# A nanobody against the UPF0235 protein Loa_00569

The target was the UPF0235 protein Loa_00569 from Legionella.

Target sequence: MNKPPWLKVYPHYVTLQIKVKPGSKENQISIESSGQQLLLSLQAAACEGKANKMLIKYLAKRLRVQQKDILIQIGKESRNKVIRILTEDRNQEQIVEWLMTNIAIK

Starting nanobody, numbered sequentially along the chain: QLQLVESGGGLVQAGGSMRLSCAASGSIINKSMGWHRQAPGKQRELVAAIYLEDTNYDDSVKGRFTISRDNTKNTVYLQMNSLKVEDTAVYYCARAILSGGDAYWYWGQGTQVTVSS

Computed backbone of the complex, before any changes:
């Protein structure tokens, strides 16, 4: 599929469909085996508060955005999450281009 | 209208090298460009991509293939070294497109690469 199902683009934000795998050896982002979600492996323990904080910090660093611009829109207490990234203060095109280059490979 | 025209494919012996070129009809500055391939009976897969200073490669080609670009010529290249029979595929130049609330890959017509043993 030429269109990543885990990415949606709106006028002032994008959303990512993410499955979180806590307790991993390294922080890593990849495509989950079904291709429908991103897989976010995090070093943080299974405690939801720690995993959520690490998720926000990791994505902010990778996407070069501020942590305040990353919101857990759906699934704050679930491994399956919808993440909203606000793009009002950022070049939305740069975020999308980076995702397509660095994440869309299997 | 965006056009991506691939060239440089053909027949090559295993262990050989080949360079593919992709001429774009417009500027590729600040655009995600890539190469996808489709082997017979398989799904099309992204093998290399480039955006600004970032490059990314599928594990099966890492260390053998190099993506590069010439922004002044609006051209993307794929240098393929140490070719294997399993690299046989149609290779497509690709550009990421953001339109209508969606992000997707737009592909060229493709160029056949055949690696013989």
């Amino acid at each position: 599929m030429n269109k990543p199902p885990w990415l949606k683009v709106y006028p002032h934000y994008v959303t990512l469909q993410i499955k979180v795998k806590p307790g991993s050896k390294e922080n890593q982002i990849s495509i989950e085996s079904s291709g429908q979600q991103l897989l976010l492996s995090l070093q943080a323990a299974a405690c939801e508060g720690k995993a959520n904080k690490m998720l926000i910090k990791y994505l902010a660093k990778r996407l070069r955005v501020q942590q305040k611009d990353i919101l857990i829109q759906i699934g704050k207490e679930s491994r399956n999450k919808v993440i909203r990234i606000l793009t009002e203060d950022r070049n939305q095109e740069q975020i999308v281009e980076w995702l397509m280059t660095n994440i869309a490979i299997k | 209208q965006l056009q991506l025209v691939e060239s440089g494919g053909g027949l090559v012996q295993a262990g050989g090298s080949m360079r593919l070129s992709c001429a774009a009809s417009g500027s590729i500055i600040n655009k995600s460009m890539g190469w996808h391939r489709q082997a017979p009976g398989k799904q099309r897969e992204l093998v290399a991509a480039i955006y600004l200073e970032d490059t990314n490669y599928d594990d099966s080609v890492k260390g053998r293939f190099t993506i590069s670009r010439d922004n002044t010529k609006n051209t993307v290249y794929l240098q393929m070294n140490s070719l294997k029979v399993e690299d046989t595929a149609v290779y497509y130049c690709a550009r990421a497109i953001l339109s209508g609330g969606d992000a997707y890959w737009y592909w060229g017509q493709g160029t056949q690469v055949t690696v013989s043993s």

Every structure and binding outcome described here came from computational prediction, not from measurement.

## CDR2 and the target helix

Modeling suggested that, with D54N+G101S, the binder roughly retained its affinity. In CDR2, N54 rested against target W98, to which the aspartate had made a hydrogen bond. In CDR3, S101 kept the glycine's main-chain hydrogen bond with target V9, an interaction that needs no side chain. The starting design remained the baseline.

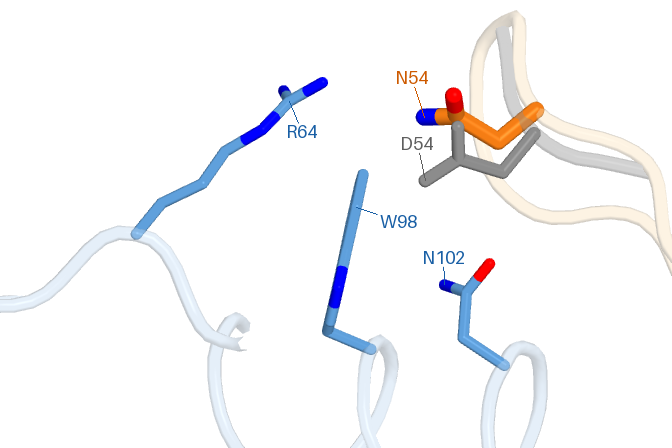
D54N near target R64, W98 and N102, with the old side chain gray, the new one orange and target residues blue. Throughout, dashed lines are the polar contacts of just the one model drawn; some don't hold up in repeat predictions, and the text doesn't count them.

When Y51D was introduced, predicted binding declined sharply. The CDR2 tyrosine had lain across E97, W98 and T101 of the target helix, and the variant could not be placed reliably. Aspartate removed a broad aromatic surface and would have brought a negative charge near target E97, either of which could explain the loss.

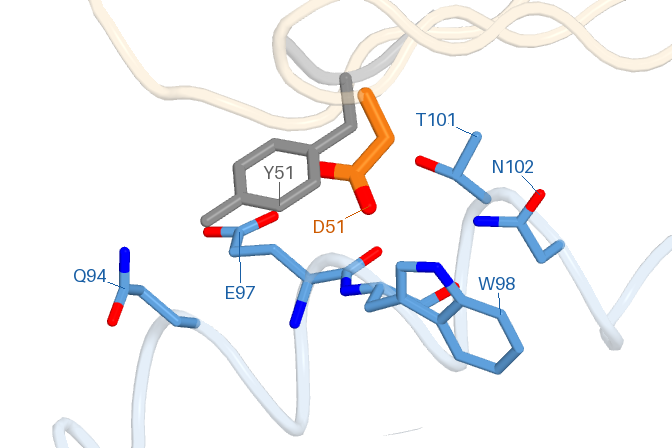
Y51D, overlaid on the earlier pose, with target Q94, E97, W98, T101 and N102.

## The CDR loops across strand and helix

The CDR1 and CDR3 substitutions S32A+G101Y strengthened predicted binding greatly. A32 still touched target E97 but gave up the serine's hydrogen bonds to target E97 and T101. Y101 exchanged the main-chain bond for packing against target V9, Y10 and P11, while binder L98 reached target Q92 and E93. The surface covered by the new ring plausibly outweighed the lost bonds, although the step did not separate the two substitutions. Both entered the baseline.

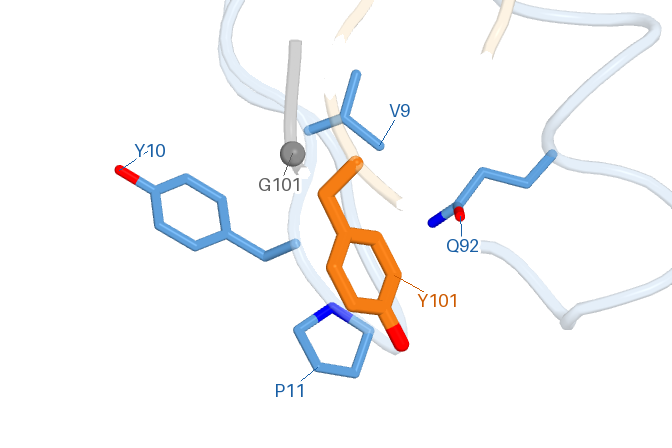
G101Y with target V9, Y10, P11 and Q92.

The binder was next modified through A96Y, and its computed affinity fell steeply. This CDR3 alanine had sat against target M100, and with tyrosine no dependable binding mode emerged. A space that suited a methyl group probably could not hold a phenol ring.

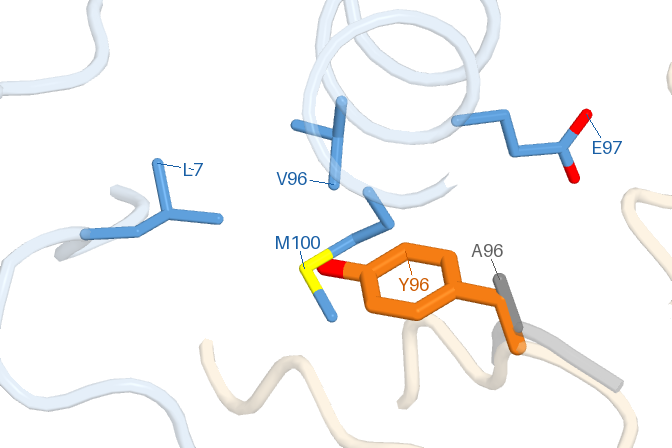
A96Y with target L7, V96, E97 and M100.

Following T55I+Y101G, the modeled complex showed severely impaired binding. Neither threonine nor isoleucine at CDR2 position 55 made lasting contact with the target. G101 only grazed target V9, where tyrosine had covered V9 through P11. New contacts, from binder L46 to target A104 and binder D54 to target W98, did not compensate. Loss of the ring was the likeliest cause, though T55I could have contributed indirectly.

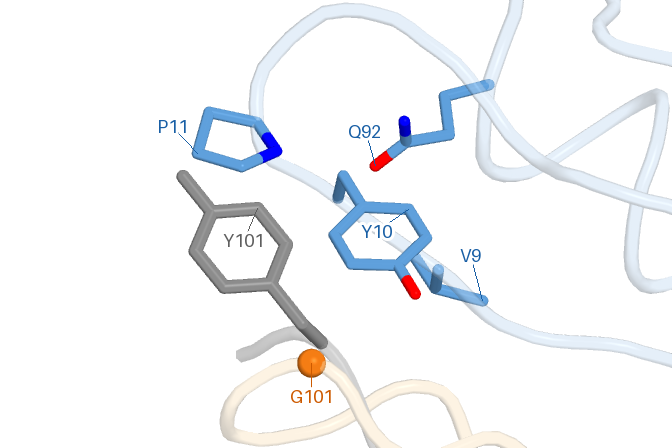
Y101G with target V9, Y10, P11 and Q92.

Modeling suggested that, upon Y51W, the binder lost affinity. The tryptophan met target Q94 and W98 and hydrogen-bonded to E97, but lacked the tyrosine's contact with target T101. The penalty was milder than with aspartate, suggesting that this CDR2 site favored an aromatic ring and that tyrosine's shape fitted the helix better.

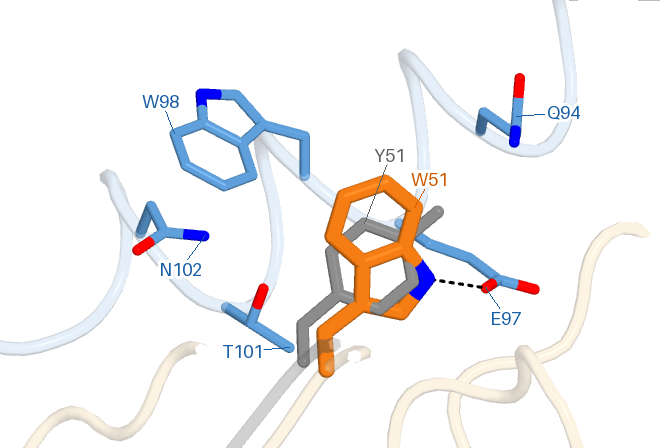
Y51W with target Q94, E97, W98, T101 and N102.

When I97V+Y101G was introduced into CDR3, predicted binding declined. Position 97 had no stable target contact before or after. G101 recovered its main-chain bond with target V9, but the tyrosine's packing was gone and binder L98 left target Q92. The hydrogen bond seemed an inadequate replacement for the ring.

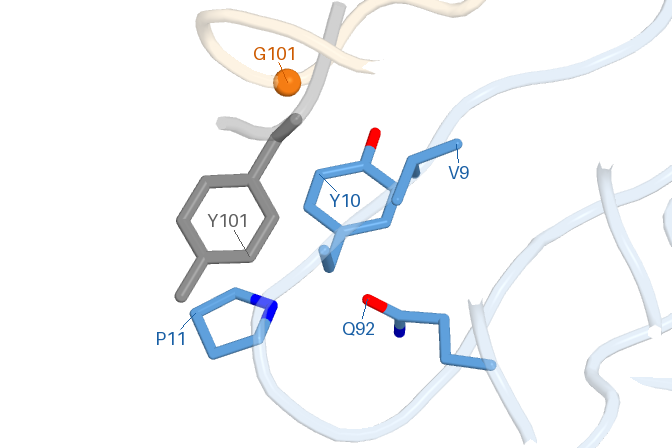
Y101G beside target V9, Y10, P11 and Q92.

## CDR2 and the target's C-terminal tail

The CDR2 substitution D58K strengthened predicted binding and was carried into the baseline. Aspartate had touched only target K106, whereas lysine lay along both I105 and K106 and hydrogen-bonded to the K106 backbone. Binder D59 gained a main-chain bond with target I105, and binder D54 met target N102. Charge alone might have argued against placing lysine beside lysine, but its long aliphatic stem and terminal donor apparently helped to hold the tail against the binder.

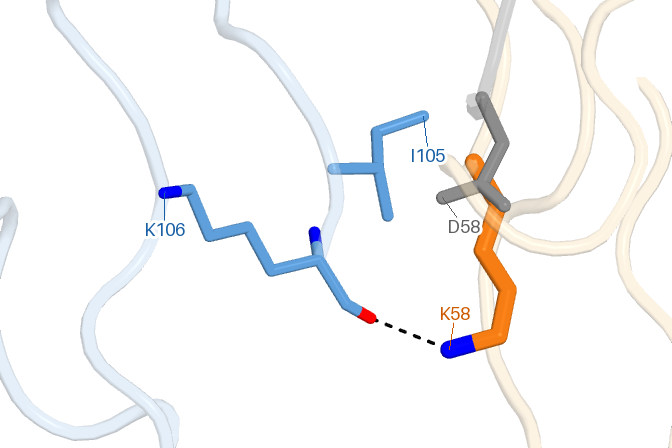
D58K with target I105 and K106.

The binder was then altered through D54E+Y101G, and its expected affinity fell. The longer E54 formed a salt bridge with target R64 and hydrogen bonds to target W98 and N102, where aspartate had simply leaned on N102. G101, however, scarcely reached target V9. Any benefit from the glutamate may have been masked by removal of the tyrosine.

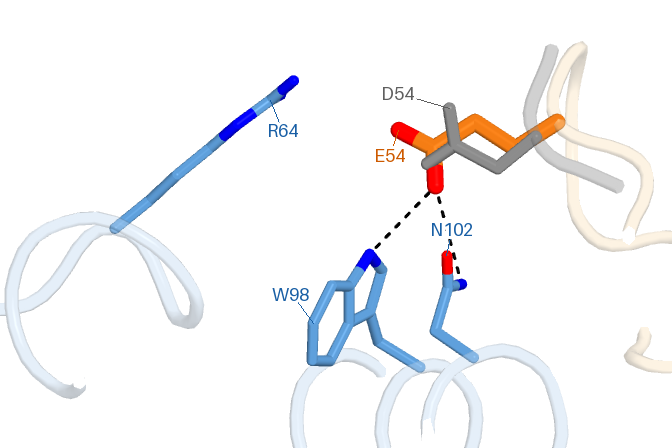
D54E with target R64, W98 and N102.

Following K58D+Y101G, the complex showed much poorer predicted binding. D58 only brushed target I105 and K106, and binder D59 lost its main-chain bond to the tail. G101 again made little contact with target V9. The double reversion thus appeared to loosen two separate parts of the interface.

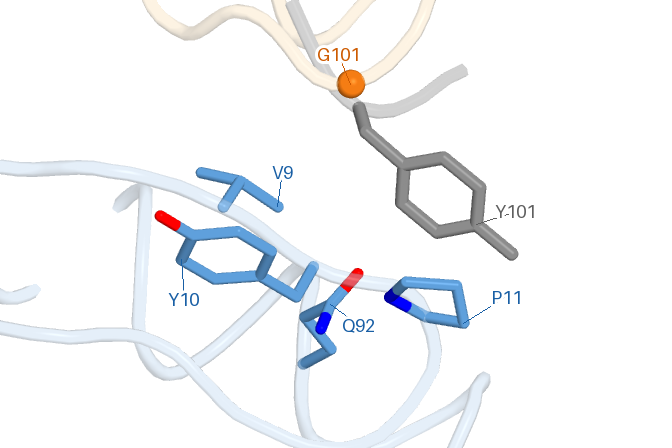
Y101G near target V9, Y10, P11 and Q92.

## CDR3, CDR2 and the two ends of the target

Modeling suggested that, upon W105K, the binder lost much of its affinity. The CDR3 tryptophan had rested on target M100 while its backbone hydrogen-bonded to target N2. The lysine variant gave no trustworthy pose, presumably because a flexible, charged chain was a poor substitute for a large ring beside methionine.

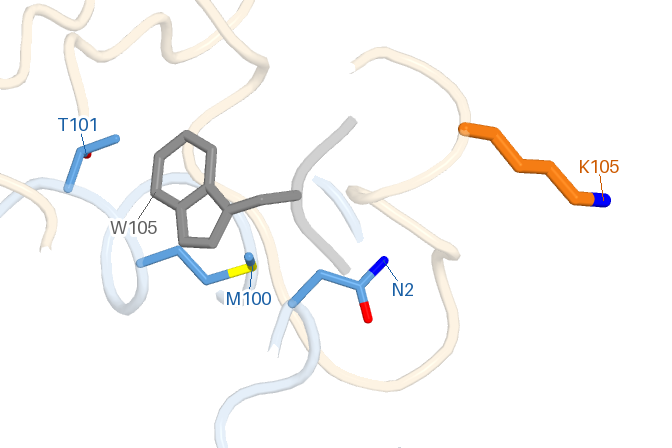
W105K, overlaid on the earlier pose, with target N2, M100 and T101.

The CDR2 and CDR3 substitutions K58G+Y104F weakened predicted binding greatly. G58 hardly engaged target I105 and K106, and the bond between binder D59 and the tail disappeared again. F104 kept the tyrosine's contact with target K3 but not with N2. Release of the tail offered a ready explanation, although the missing hydroxyl may also have mattered.

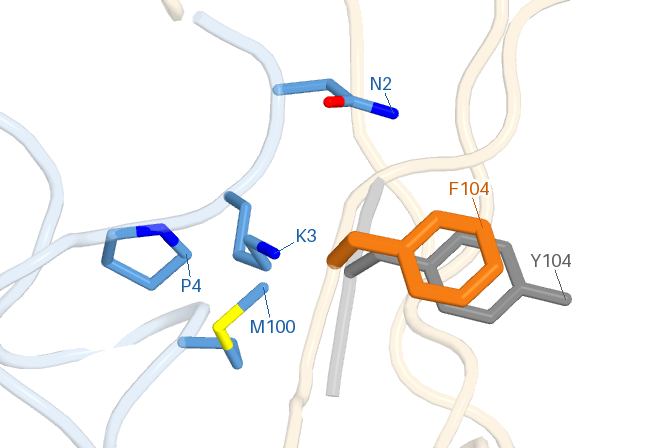
Y104F with target N2, K3, P4 and M100.

The next step modified the binder through N56D+Y101I, and computed affinity dropped sharply. In CDR2, N56 had lain against target N102, but D56 merely skimmed that region, and binder K58 and D59 lost their hydrogen bonds to the tail. Aspartate lacks the amide's hydrogen-bond donor, which may have unsettled this stretch. I101 contacted target K8, V9 and Y10 and bonded to the V9 backbone, but missed P11. A new salt bridge from binder D102 to target K8 did not make up the difference.

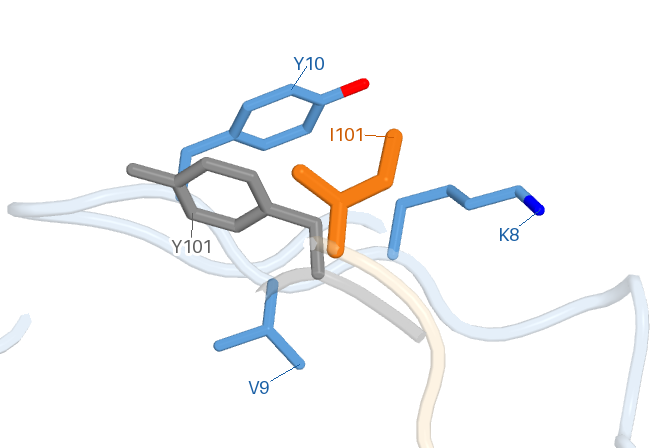
Y101I with target K8, V9 and Y10, the earlier binder overlaid on the new pose.

Following D102N, the modeled complex showed essentially unchanged binding, and the baseline was kept. The salt bridge from this CDR3 position to target K3 became a hydrogen bond. A neutral polar partner apparently served that lysine about as well as a charged one.

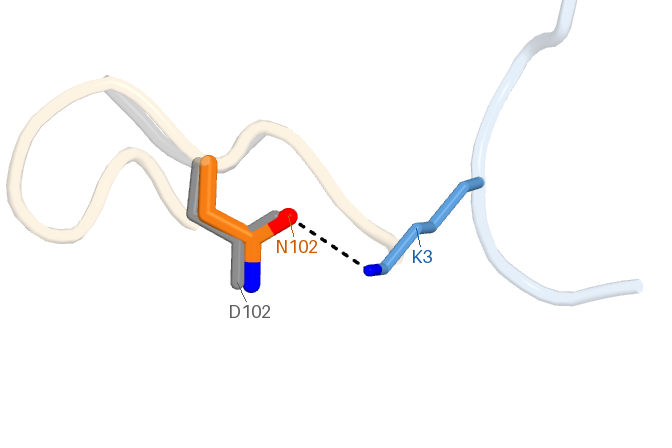
D102N with target K3.

Modeling suggested that, upon W105L, the binder suffered a large loss of affinity. Leucine still touched target M100, but the backbone bonds to target N2 vanished. Binder A49 and Y51 also lost contact with target T101, and Y51 no longer packed against target E97. Hydrophobicity alone therefore seemed insufficient, and the broad indole may have helped to seat the whole binding face.

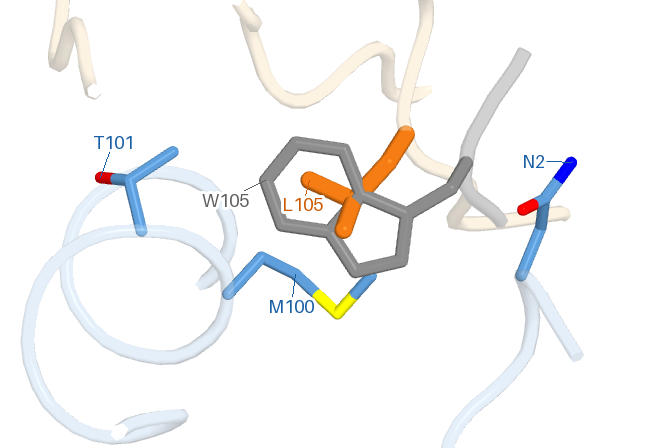
W105L with target N2, M100 and T101.

When Y101H+Y104R was introduced into CDR3, predicted binding declined. H101 hydrogen-bonded to the backbone of target V9 and touched Y10, but did not reach P11. R104 preserved contact with target N2 and K3 while bringing a positive charge close to that lysine. Binder K58 also lost much of its hold on the tail. Both the smaller ring and charge repulsion were plausible contributors.

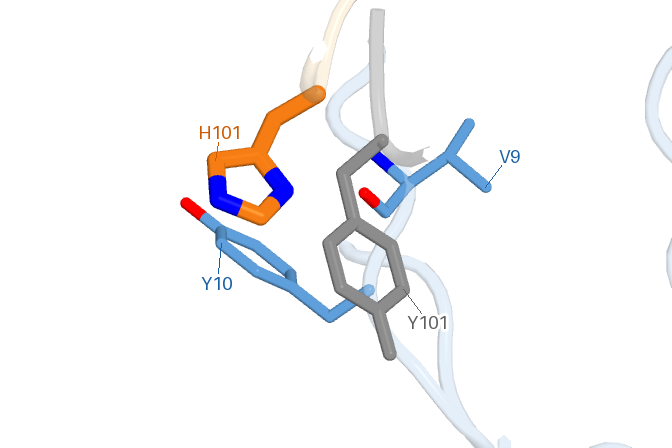
Y101H with target V9 and Y10, the earlier binder overlaid on the new pose.

The CDR2 and CDR3 substitutions D54G+D102E strengthened predicted binding, and the variant became the baseline. G54 gave up the contact with target N102, and E102 preserved the salt bridge with target K3. Elsewhere, binder N56 gained packing against target I105, and binder L98 against target V96. The contacts at the substituted positions did not explain the gain, though a more flexible CDR2 or a longer acidic side chain might have eased the fit.

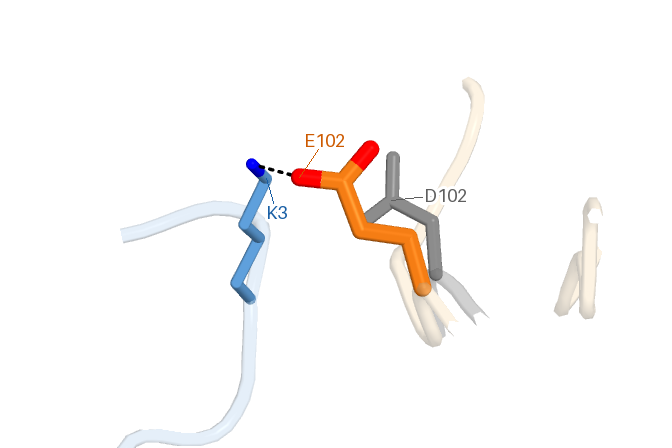
D102E with target K3.

The binder was modified through Y104F+W105M, and its predicted affinity fell steeply. F104 lost target K3 and only grazed N2 and M100. M105 kept target M100 but lost the tryptophan's contact with T101 and its main-chain bond with N2. The binder shifted on the target, breaking contacts such as that of A49 with target T101. This resembled the other replacements of W105, although Y104F could have shared responsibility.

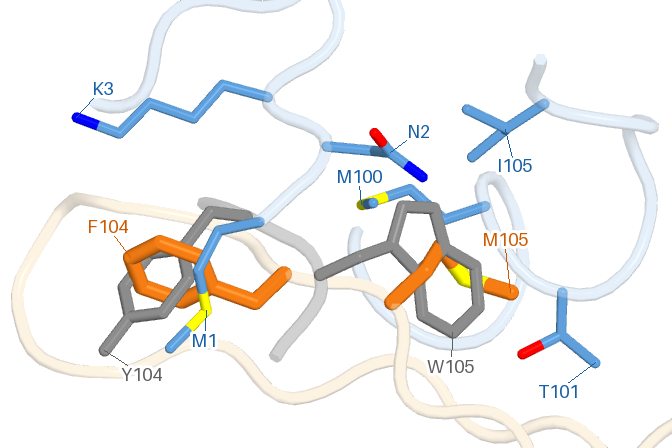
W105M and Y104F with target M1, N2, K3, M100, T101 and I105.

## The interface as a whole

The best design carried S32A+D54G+D58K+G101Y+D102E. It was predicted to bind far better than the starting nanobody, through a confidently modeled interface.

Final sequence: QLQLVESGGGLVQAGGSMRLSCAASGSIINKAMGWHRQAPGKQRELVAAIYLEGTNYKDSVKGRFTISRDNTKNTVYLQMNSLKVEDTAVYYCARAILSGYEAYWYWGQGTQVTVSS

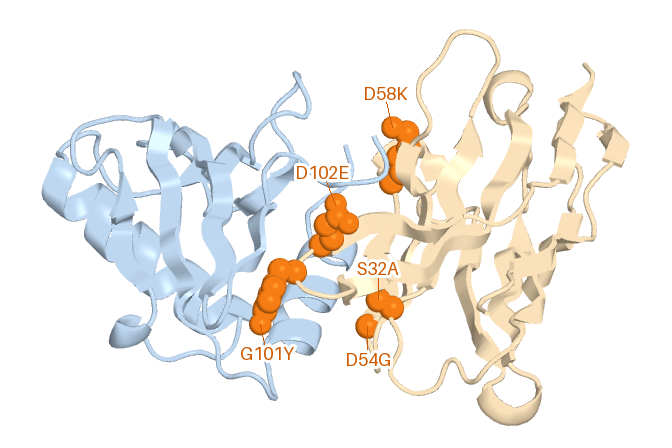
The final complex, with the target pale blue, the binder pale orange and side chains that differ from the start as orange spheres.

The predictions favored an aromatic core against the target helix: binder Y51 across target E97, W98 and T101, and binder W105 on target M100 and T101, with its backbone paired to target N2. Binder A96, also on M100, appeared to need a small side chain.

Around this core, they favored tyrosine at binder position 101, covering target V9 through P11. That position never changed alone, but every step that removed the tyrosine weakened predicted binding. At the target's tail they favored lysine at binder position 58, accompanied by hydrogen bonds from the N56 amide and the D59 backbone. Near target K3, binder Y104 was retained, while position 102 accepted an acid or an amide. Position 54 appeared to need no target contact at all.

The predictions disfavored aspartate or tryptophan at binder position 51, a bulky ring at 96, and nonaromatic replacements at 105. On the less direct evidence of paired substitutions, they also argued against glycine at 58 or 101, aspartate at 56, and a positive charge at 104 beside target K3.